# A nanobody against an Xre-like antitoxin protein

Our target was an antitoxin Xre-like helix-turn-helix domain-containing protein from Alteromonadaceae, or possibly one domain of it: MTRHDRTVEQPEQFDTAQVAKTSLKVFFNICDKWGLNTDEALRLMGEPSRDTFTKWKQGGATKLTQDQLARVSITLGVYKALRLLFPTTEQAHGWINKPSTHFGGKPAREYFCIGNLTNMLDLRKYLDSVIHSN

Our starting binder was a 116-residue nanobody: QVQLQESGGGLVQAGGSLRLSCVASGRIADTAIWVWFRQAPGKERKFVAAILDGVIEYAESVKGRFTISRDNAKNTVHLQMNSLKPEDTAVYYCHSLELATGRSYWGKGTQVTVSS

The site lay mainly on two helical stretches of the target, Gln18 to Asn29 and Leu69 to Lys80, with neighbouring loops supplying Phe14 and Gln66. Numbering runs sequentially along each chain, with no antibody scheme. Every structure here was computed, and every verdict on binding is a prediction from a modelled interface, with nothing measured.

At each step, a script made a few swaps in the incumbent, the best design so far. The swapped residues always belong to the binder, and the residues they touch belong to the target.

## CDR2 and its neighbours along the helices

We began with L52I, E57L and L99I. In CDR2, Leu52 lay against Thr22, Ser23, Val26 and Leu76, and Glu57 formed a salt bridge with Lys25. In CDR3, Leu99 touched Leu69 and made a backbone hydrogen bond to Gln66. Carrying these swaps, the binder was predicted to bind far worse than the incumbent. No reliable pose emerged, so the contacts could not tell us whether lost charge or altered shape was responsible.

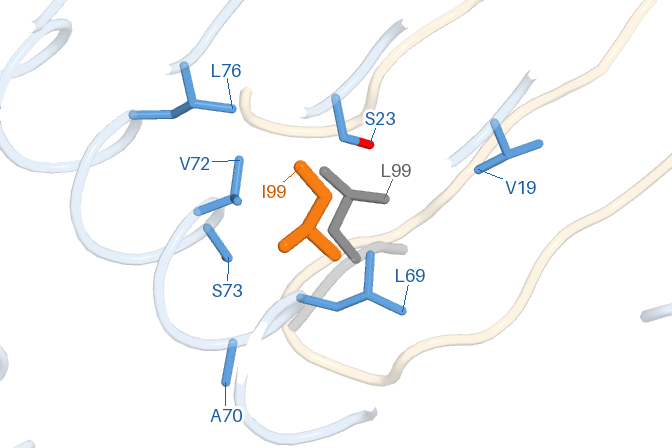
L99I near target Leu69, Val72 and Ser73, with the old side chain gray, the new one orange and target residues blue, as in all the close-ups. These views use one predicted model apiece and draw its polar contacts as dashes; the discussion ignores those that don't recur across predictions.

Step two revisited those positions and their contacts with L52I, E57D and L99R. The computed verdict was a large loss, again without a dependable pose. An acid had stayed at 57, so keeping that charge was not enough. Arginine may have been ill suited to the largely nonpolar surface around target Leu69.

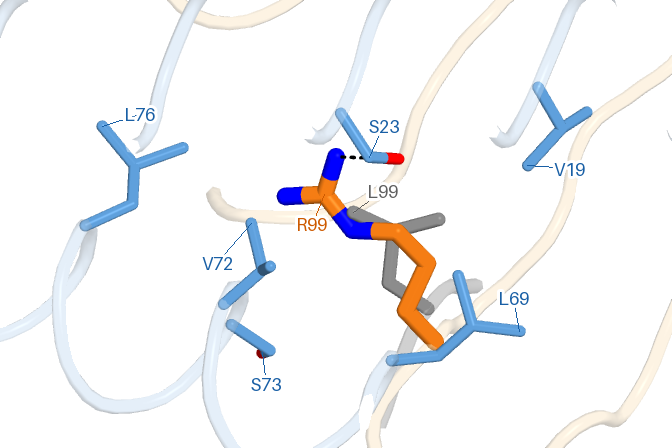
L99R near target Val19, Leu69 and Leu76.

Next came T31G, I33Q and T101Q. In CDR1, Thr31 hydrogen-bonded to Ser73 and touched Leu76, while Ile33 covered Val19 and Thr22; in CDR3, Thr101 grazed Gln66. Introducing these gave a decline in predicted binding. Gln33 added hydrogen bonds to Ser23 and the Val19 backbone, and Gln101 stayed peripheral. But Gly31 lost the Ser73 bond, and binder Leu52 left Leu76. The new polar contacts apparently did not repay those losses.

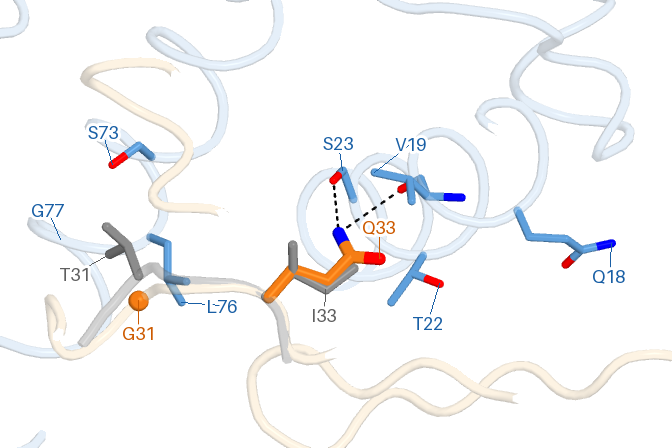
I33Q and T31G near target Val19, Thr22, Ser23 and Ser73.

Step four combined T31D, L52F and T101W, replacing the threonine by Ser73 and Leu76, the leucine between the helices, and the threonine skirting Gln66. With these changes, modelled affinity fell. Phe52 kept leucine's partners and reached Val72, while Trp101 gained nothing. Asp31 held the Ser73 bond but lost Leu76, perhaps for want of threonine's methyl group, and binder Asp30 left Lys80.

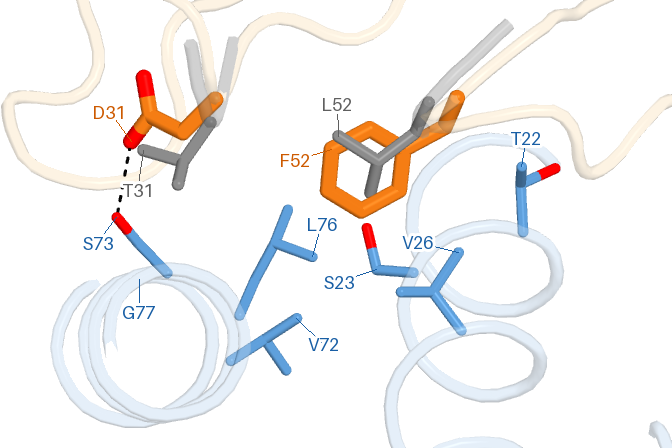
L52F and T31D near target Val26, Val72, Ser73 and Leu76.

E57Y and L99K then replaced the acid paired with Lys25 and the leucine beside Leu69 and Gln66. Carrying them, the binder was expected to bind far worse. No trustworthy pose was found. Losing a salt bridge and putting a charge on a greasy patch were both plausible causes.

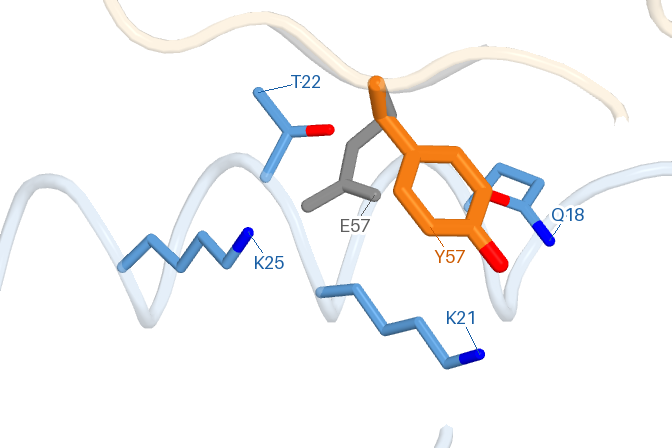
E57Y near target Gln18, Thr22 and Lys25, with the variant laid onto the earlier design's pose.

## The Leu69 to Lys80 stretch

Step six brought three phenylalanines: D53F, L97F and L99F. Asp53 had touched Leu76 and formed a salt bridge with Lys80, Leu97 had rested on Val19, and Leu99 on Leu69. The predicted verdict was a loss. The binder shifted, with Phe53 against Leu76, Tyr79 and Lys80, and Phe97 only brushing Val19. Phe99 spread across both helices but lost the Gln66 backbone bond, and binder Thr31 lost its bond to Ser73. The added bulk probably unseated the loops.

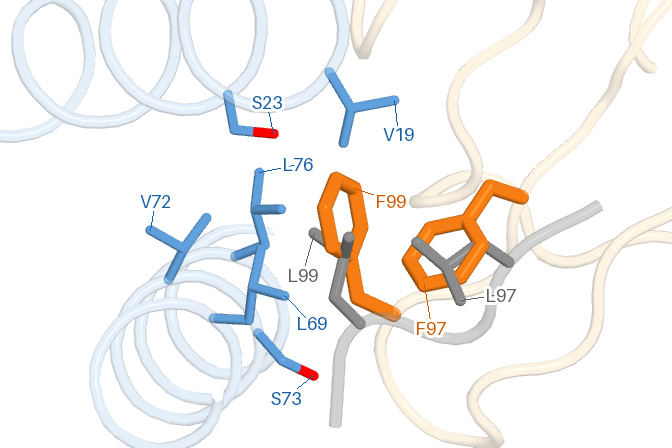
L99F and L97F near target Val19, Leu69, Ser73 and Leu76.

We moved to D30S, L97F and L99M, where the old residues met Lys80, Val19 and Leu69 respectively. Introducing them lowered predicted binding. Met99 kept the Gln66 bond and extended to Val72 and Ser73, and Phe97 touched Val19 and Leu69. Ser30 only skimmed Lys80, and binder Leu52 lost Ser23. Those losses may have mattered, though the contacts gave no clear explanation.

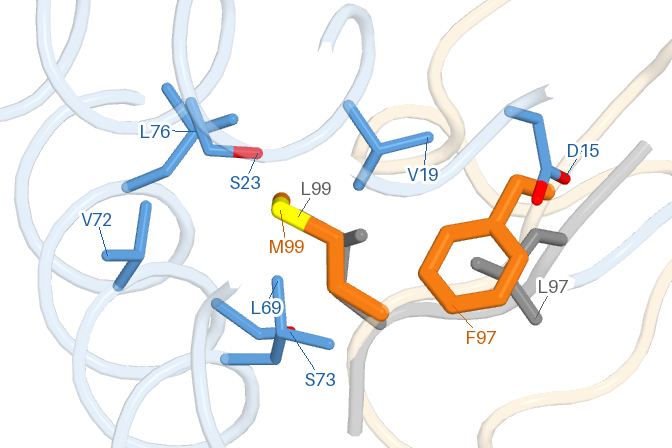
L99M and L97F near target Val19, Leu69, Val72 and Ser73.

L52Y and D53I changed the leucine spanning Thr22 to Leu76 and the aspartate paired with Lys80. Computed affinity dropped. In a shifted pose, Tyr52 hydrogen-bonded to Asn29 but left Thr22 and Ser23, while Ile53 reached Tyr79 and Arg83. The binder's CDR1 lost its Ser73 bond and its hold on Val19. As with the phenylalanines, new contacts seemed to come at the expense of the original seating.

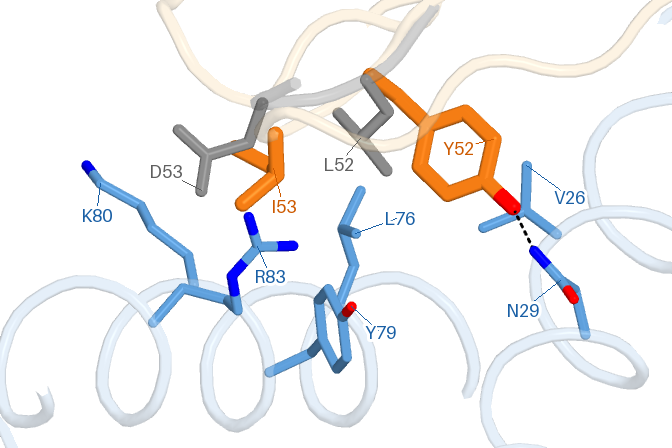
L52Y and D53I near target Val26, Asn29, Tyr79 and Arg83, with the old binder laid onto the new pose.

Step nine made A100L and S104H in CDR3. Ala100 had only faint contact with Gln66, Ala70 and Ser73, as Ser104 had with Glu12. Carrying this pair, the binder was predicted to bind better, and it became the incumbent. Leu100 nestled against Ala70 and Ile74 and made a backbone hydrogen bond to Gln66, while binder Leu99 gained Ser73. His104 found no lasting partner. Leucine probably covered nonpolar surface beyond alanine's reach, although neither swap was tried alone.

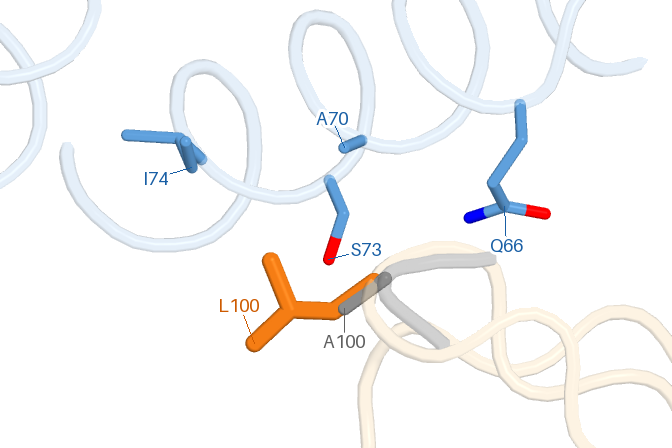
A100L near target Gln66, Ala70, Ser73 and Ile74.

## The Gln18 to Lys25 face and the surrounding loops

On that background came A32S, E57D and L97I. Ala32 had no stable contact, Glu57 lay along Lys21 and Thr22 while pairing with Lys25, and Leu97 now only grazed Val19 and Leu69. The computed verdict was neutral, and the incumbent stayed. Ser32 remained uninvolved, and Ile97 settled on Val19. Asp57 kept the salt bridge and hydrogen-bonded to Gln18 and Thr22 but left Lys21, possibly an even trade.

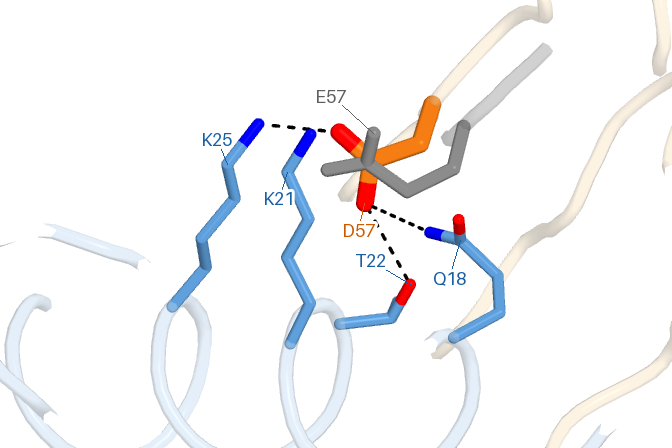
E57D near target Gln18, Lys21, Thr22 and Lys25.

Step eleven paired E57D, at the Lys25 salt bridge, with G102A, at a glycine just brushing Gln66. Introducing them left predicted binding about the same, so neither was kept. Asp57 repeated its hydrogen bonds, and Ala102 stayed marginal. Binder His104 gained Phe14 while Leu99 lost Ser73. Either acid seemed able to serve Lys25.

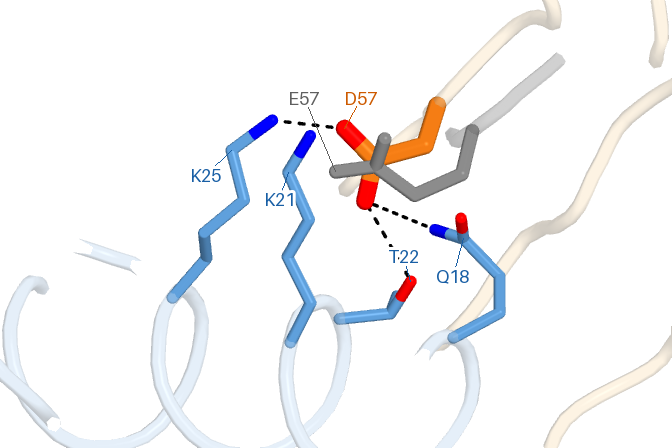
E57D beside target Lys25, with Gln18, Lys21 and Thr22 also drawn.

Then came I33S, L52I and L99R. Ile33 had covered Val19 and Thr22, Leu52 had bridged the helices, and Leu99 had touched Leu69, Val72 and Ser73. Modelled affinity fell steeply, and no credible pose remained. L52I and L99R had also appeared together in step two, which cast suspicion on them without separating their effects.

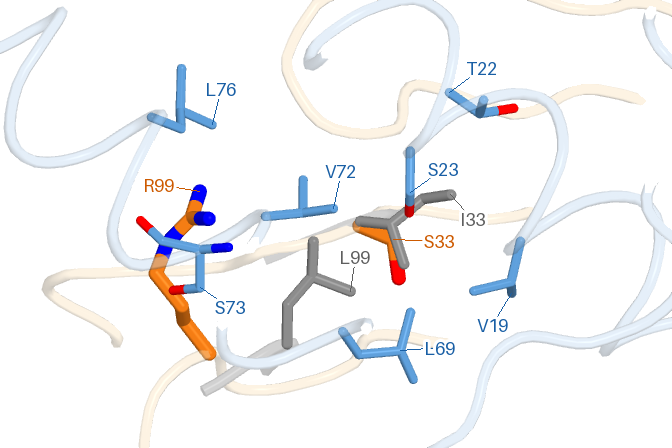
L99R and I33S near target Val19, Thr22 and Leu69, with the variant laid onto the earlier design's pose.

A50L and E57W enlarged an alanine that grazed Thr22 and the glutamate paired with Lys25. Carrying them, the binder was expected to bind worse. Both new residues met Gln18 and Thr22, with Trp57 hydrogen-bonding to the latter. The salt bridge was gone, however, and binder Ile33 lost Thr22, suggesting that bulk was a poor substitute for charge here.

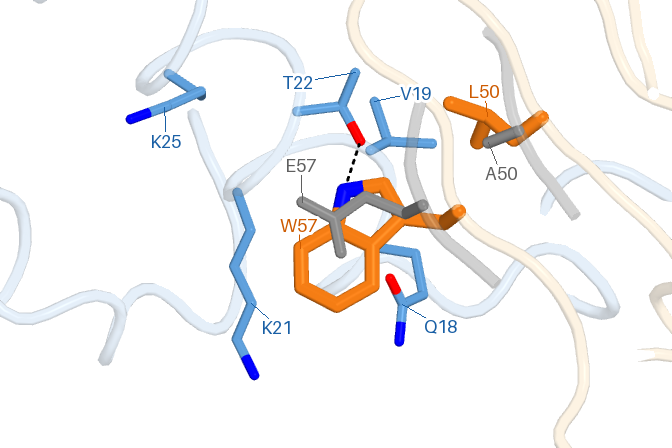
E57W and A50L near target Gln18, Thr22 and Lys25.

Step fourteen tried T31S, L52W and H95V. Thr31 had bonded to Ser73, Leu52 had sat between the helices, and His95 had no persistent contact in this incumbent. The predicted verdict was a heavy loss. The pose moved, with Trp52 leaving Thr22 and Ser23 for Tyr79 and Lys80, while neither Ser31 nor Val95 held the target. Tryptophan was probably too large for leucine's place.

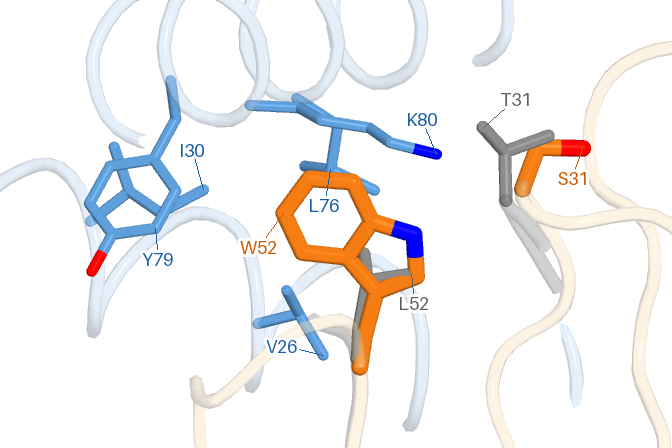
L52W and T31S near target Val26, Leu76, Tyr79 and Lys80, with the old binder laid onto the new pose.

Next were E57D, L97I and T101I, at the acid facing Lys25, the leucine skimming Val19 and Leu69, and the threonine near Gln66. Introducing them improved predicted binding, and all three passed into a new incumbent. Asp57 again bonded to Gln18, Thr22 and Lys25. Ile97 met both Phe14 and Val19, and binder His104 also reached Phe14, though Thr31 and Leu99 shed some contacts. Covering that aromatic ring may have helped. Yet E57D and L97I had been neutral alongside A32S, and Ile101 hardly reached Gln66, so the contacts did not fully explain the gain.

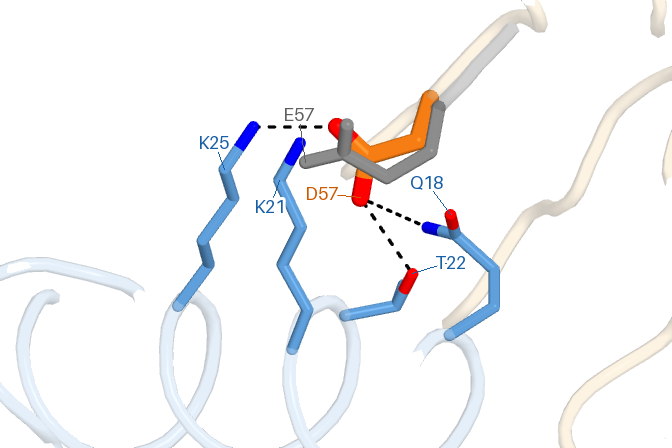
E57D with the surrounding target residues Gln18, Lys21, Thr22 and Lys25.

D57G, I97V and L99V trimmed the aspartate engaging Gln18, Thr22 and Lys25, the isoleucine on Phe14 and Val19, and the leucine by Leu69 and Gln66. Computed affinity fell sharply, and the pose shifted. Gly57 lost the polar network, Val97 kept only Phe14, and Val99 only Leu69. Both backbone bonds to Gln66 disappeared. The smaller residues probably left too little to hold the loops in place.

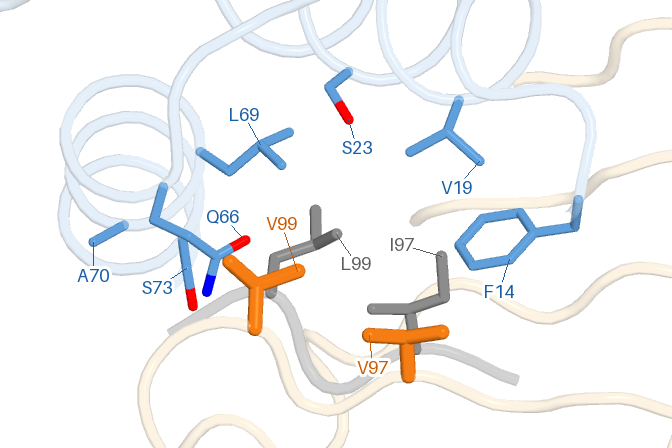
L99V and I97V near target Phe14, Val19, Gln66 and Leu69.

Step seventeen made D53Y and G102N, replacing the aspartate on Leu76 and Lys80 and the glycine skirting Gln66. Carrying them, the binder was predicted to bind much like the incumbent, which stayed. Tyr53 traded the salt bridge for contact along Leu76, Tyr79 and Lys80. Asn102 touched Gln66, while binder Leu100 lost its backbone bond there. Gains and losses may have balanced.

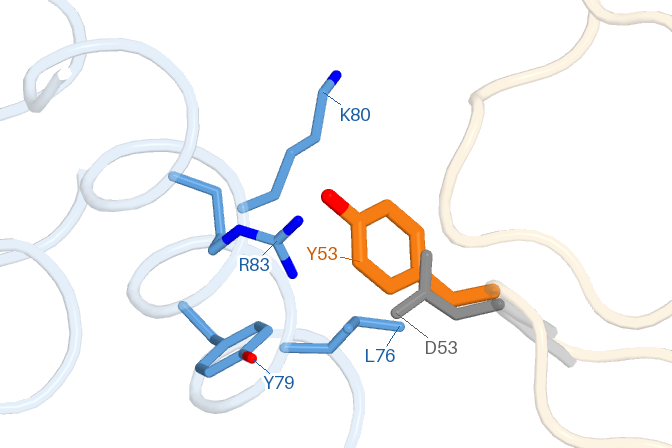
D53Y near target Leu76, Tyr79, Lys80 and Arg83.

## The whole interface

The best design came from step fifteen and carried E57D, L97I, A100L, T101I and S104H. It had a confidently modelled interface and was predicted to bind far better than the start.

Its sequence was: QVQLQESGGGLVQAGGSLRLSCVASGRIADTAIWVWFRQAPGKERKFVAAILDGVIDYAESVKGRFTISRDNAKNTVHLQMNSLKPEDTAVYYCHSIELLIGRHYWGKGTQVTVSS

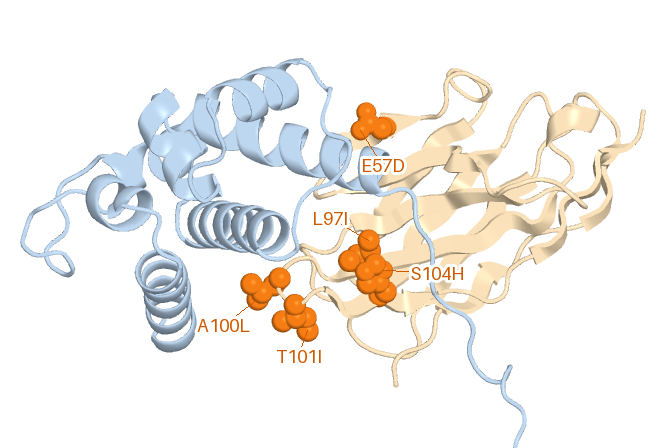
The final complex, with the target pale blue, the binder pale orange and side chains that differ from the start as orange spheres.

So what did this target want? The predictions favored medium-sized nonpolar side chains along its helices: binder Leu52 between Thr22, Val26 and Leu76, Ile33 over Val19 and Thr22, and Thr31 against Leu76. In CDR3, they favored Leu99 on Leu69 and Leu100 on Ala70 and Ile74, both bonded through their backbones to Gln66, with Ile97 and His104 meeting Phe14.

Around that core, they favored an acid at binder position 57 for target Lys25, with aspartate also reaching Gln18 and Thr22. Binder Asp30 and Asp53 paired with Lys80, although one variant with tyrosine at 53 held level.

The predictions argued against aromatic bulk at 52, positive charge at 99, β-branched residues at either position, and removing the acid at 57. Those swaps always came with others, so the individual blame remained an inference. Above all, the predictions favored adding contacts while preserving the pose, since every variant that shifted it fared worse.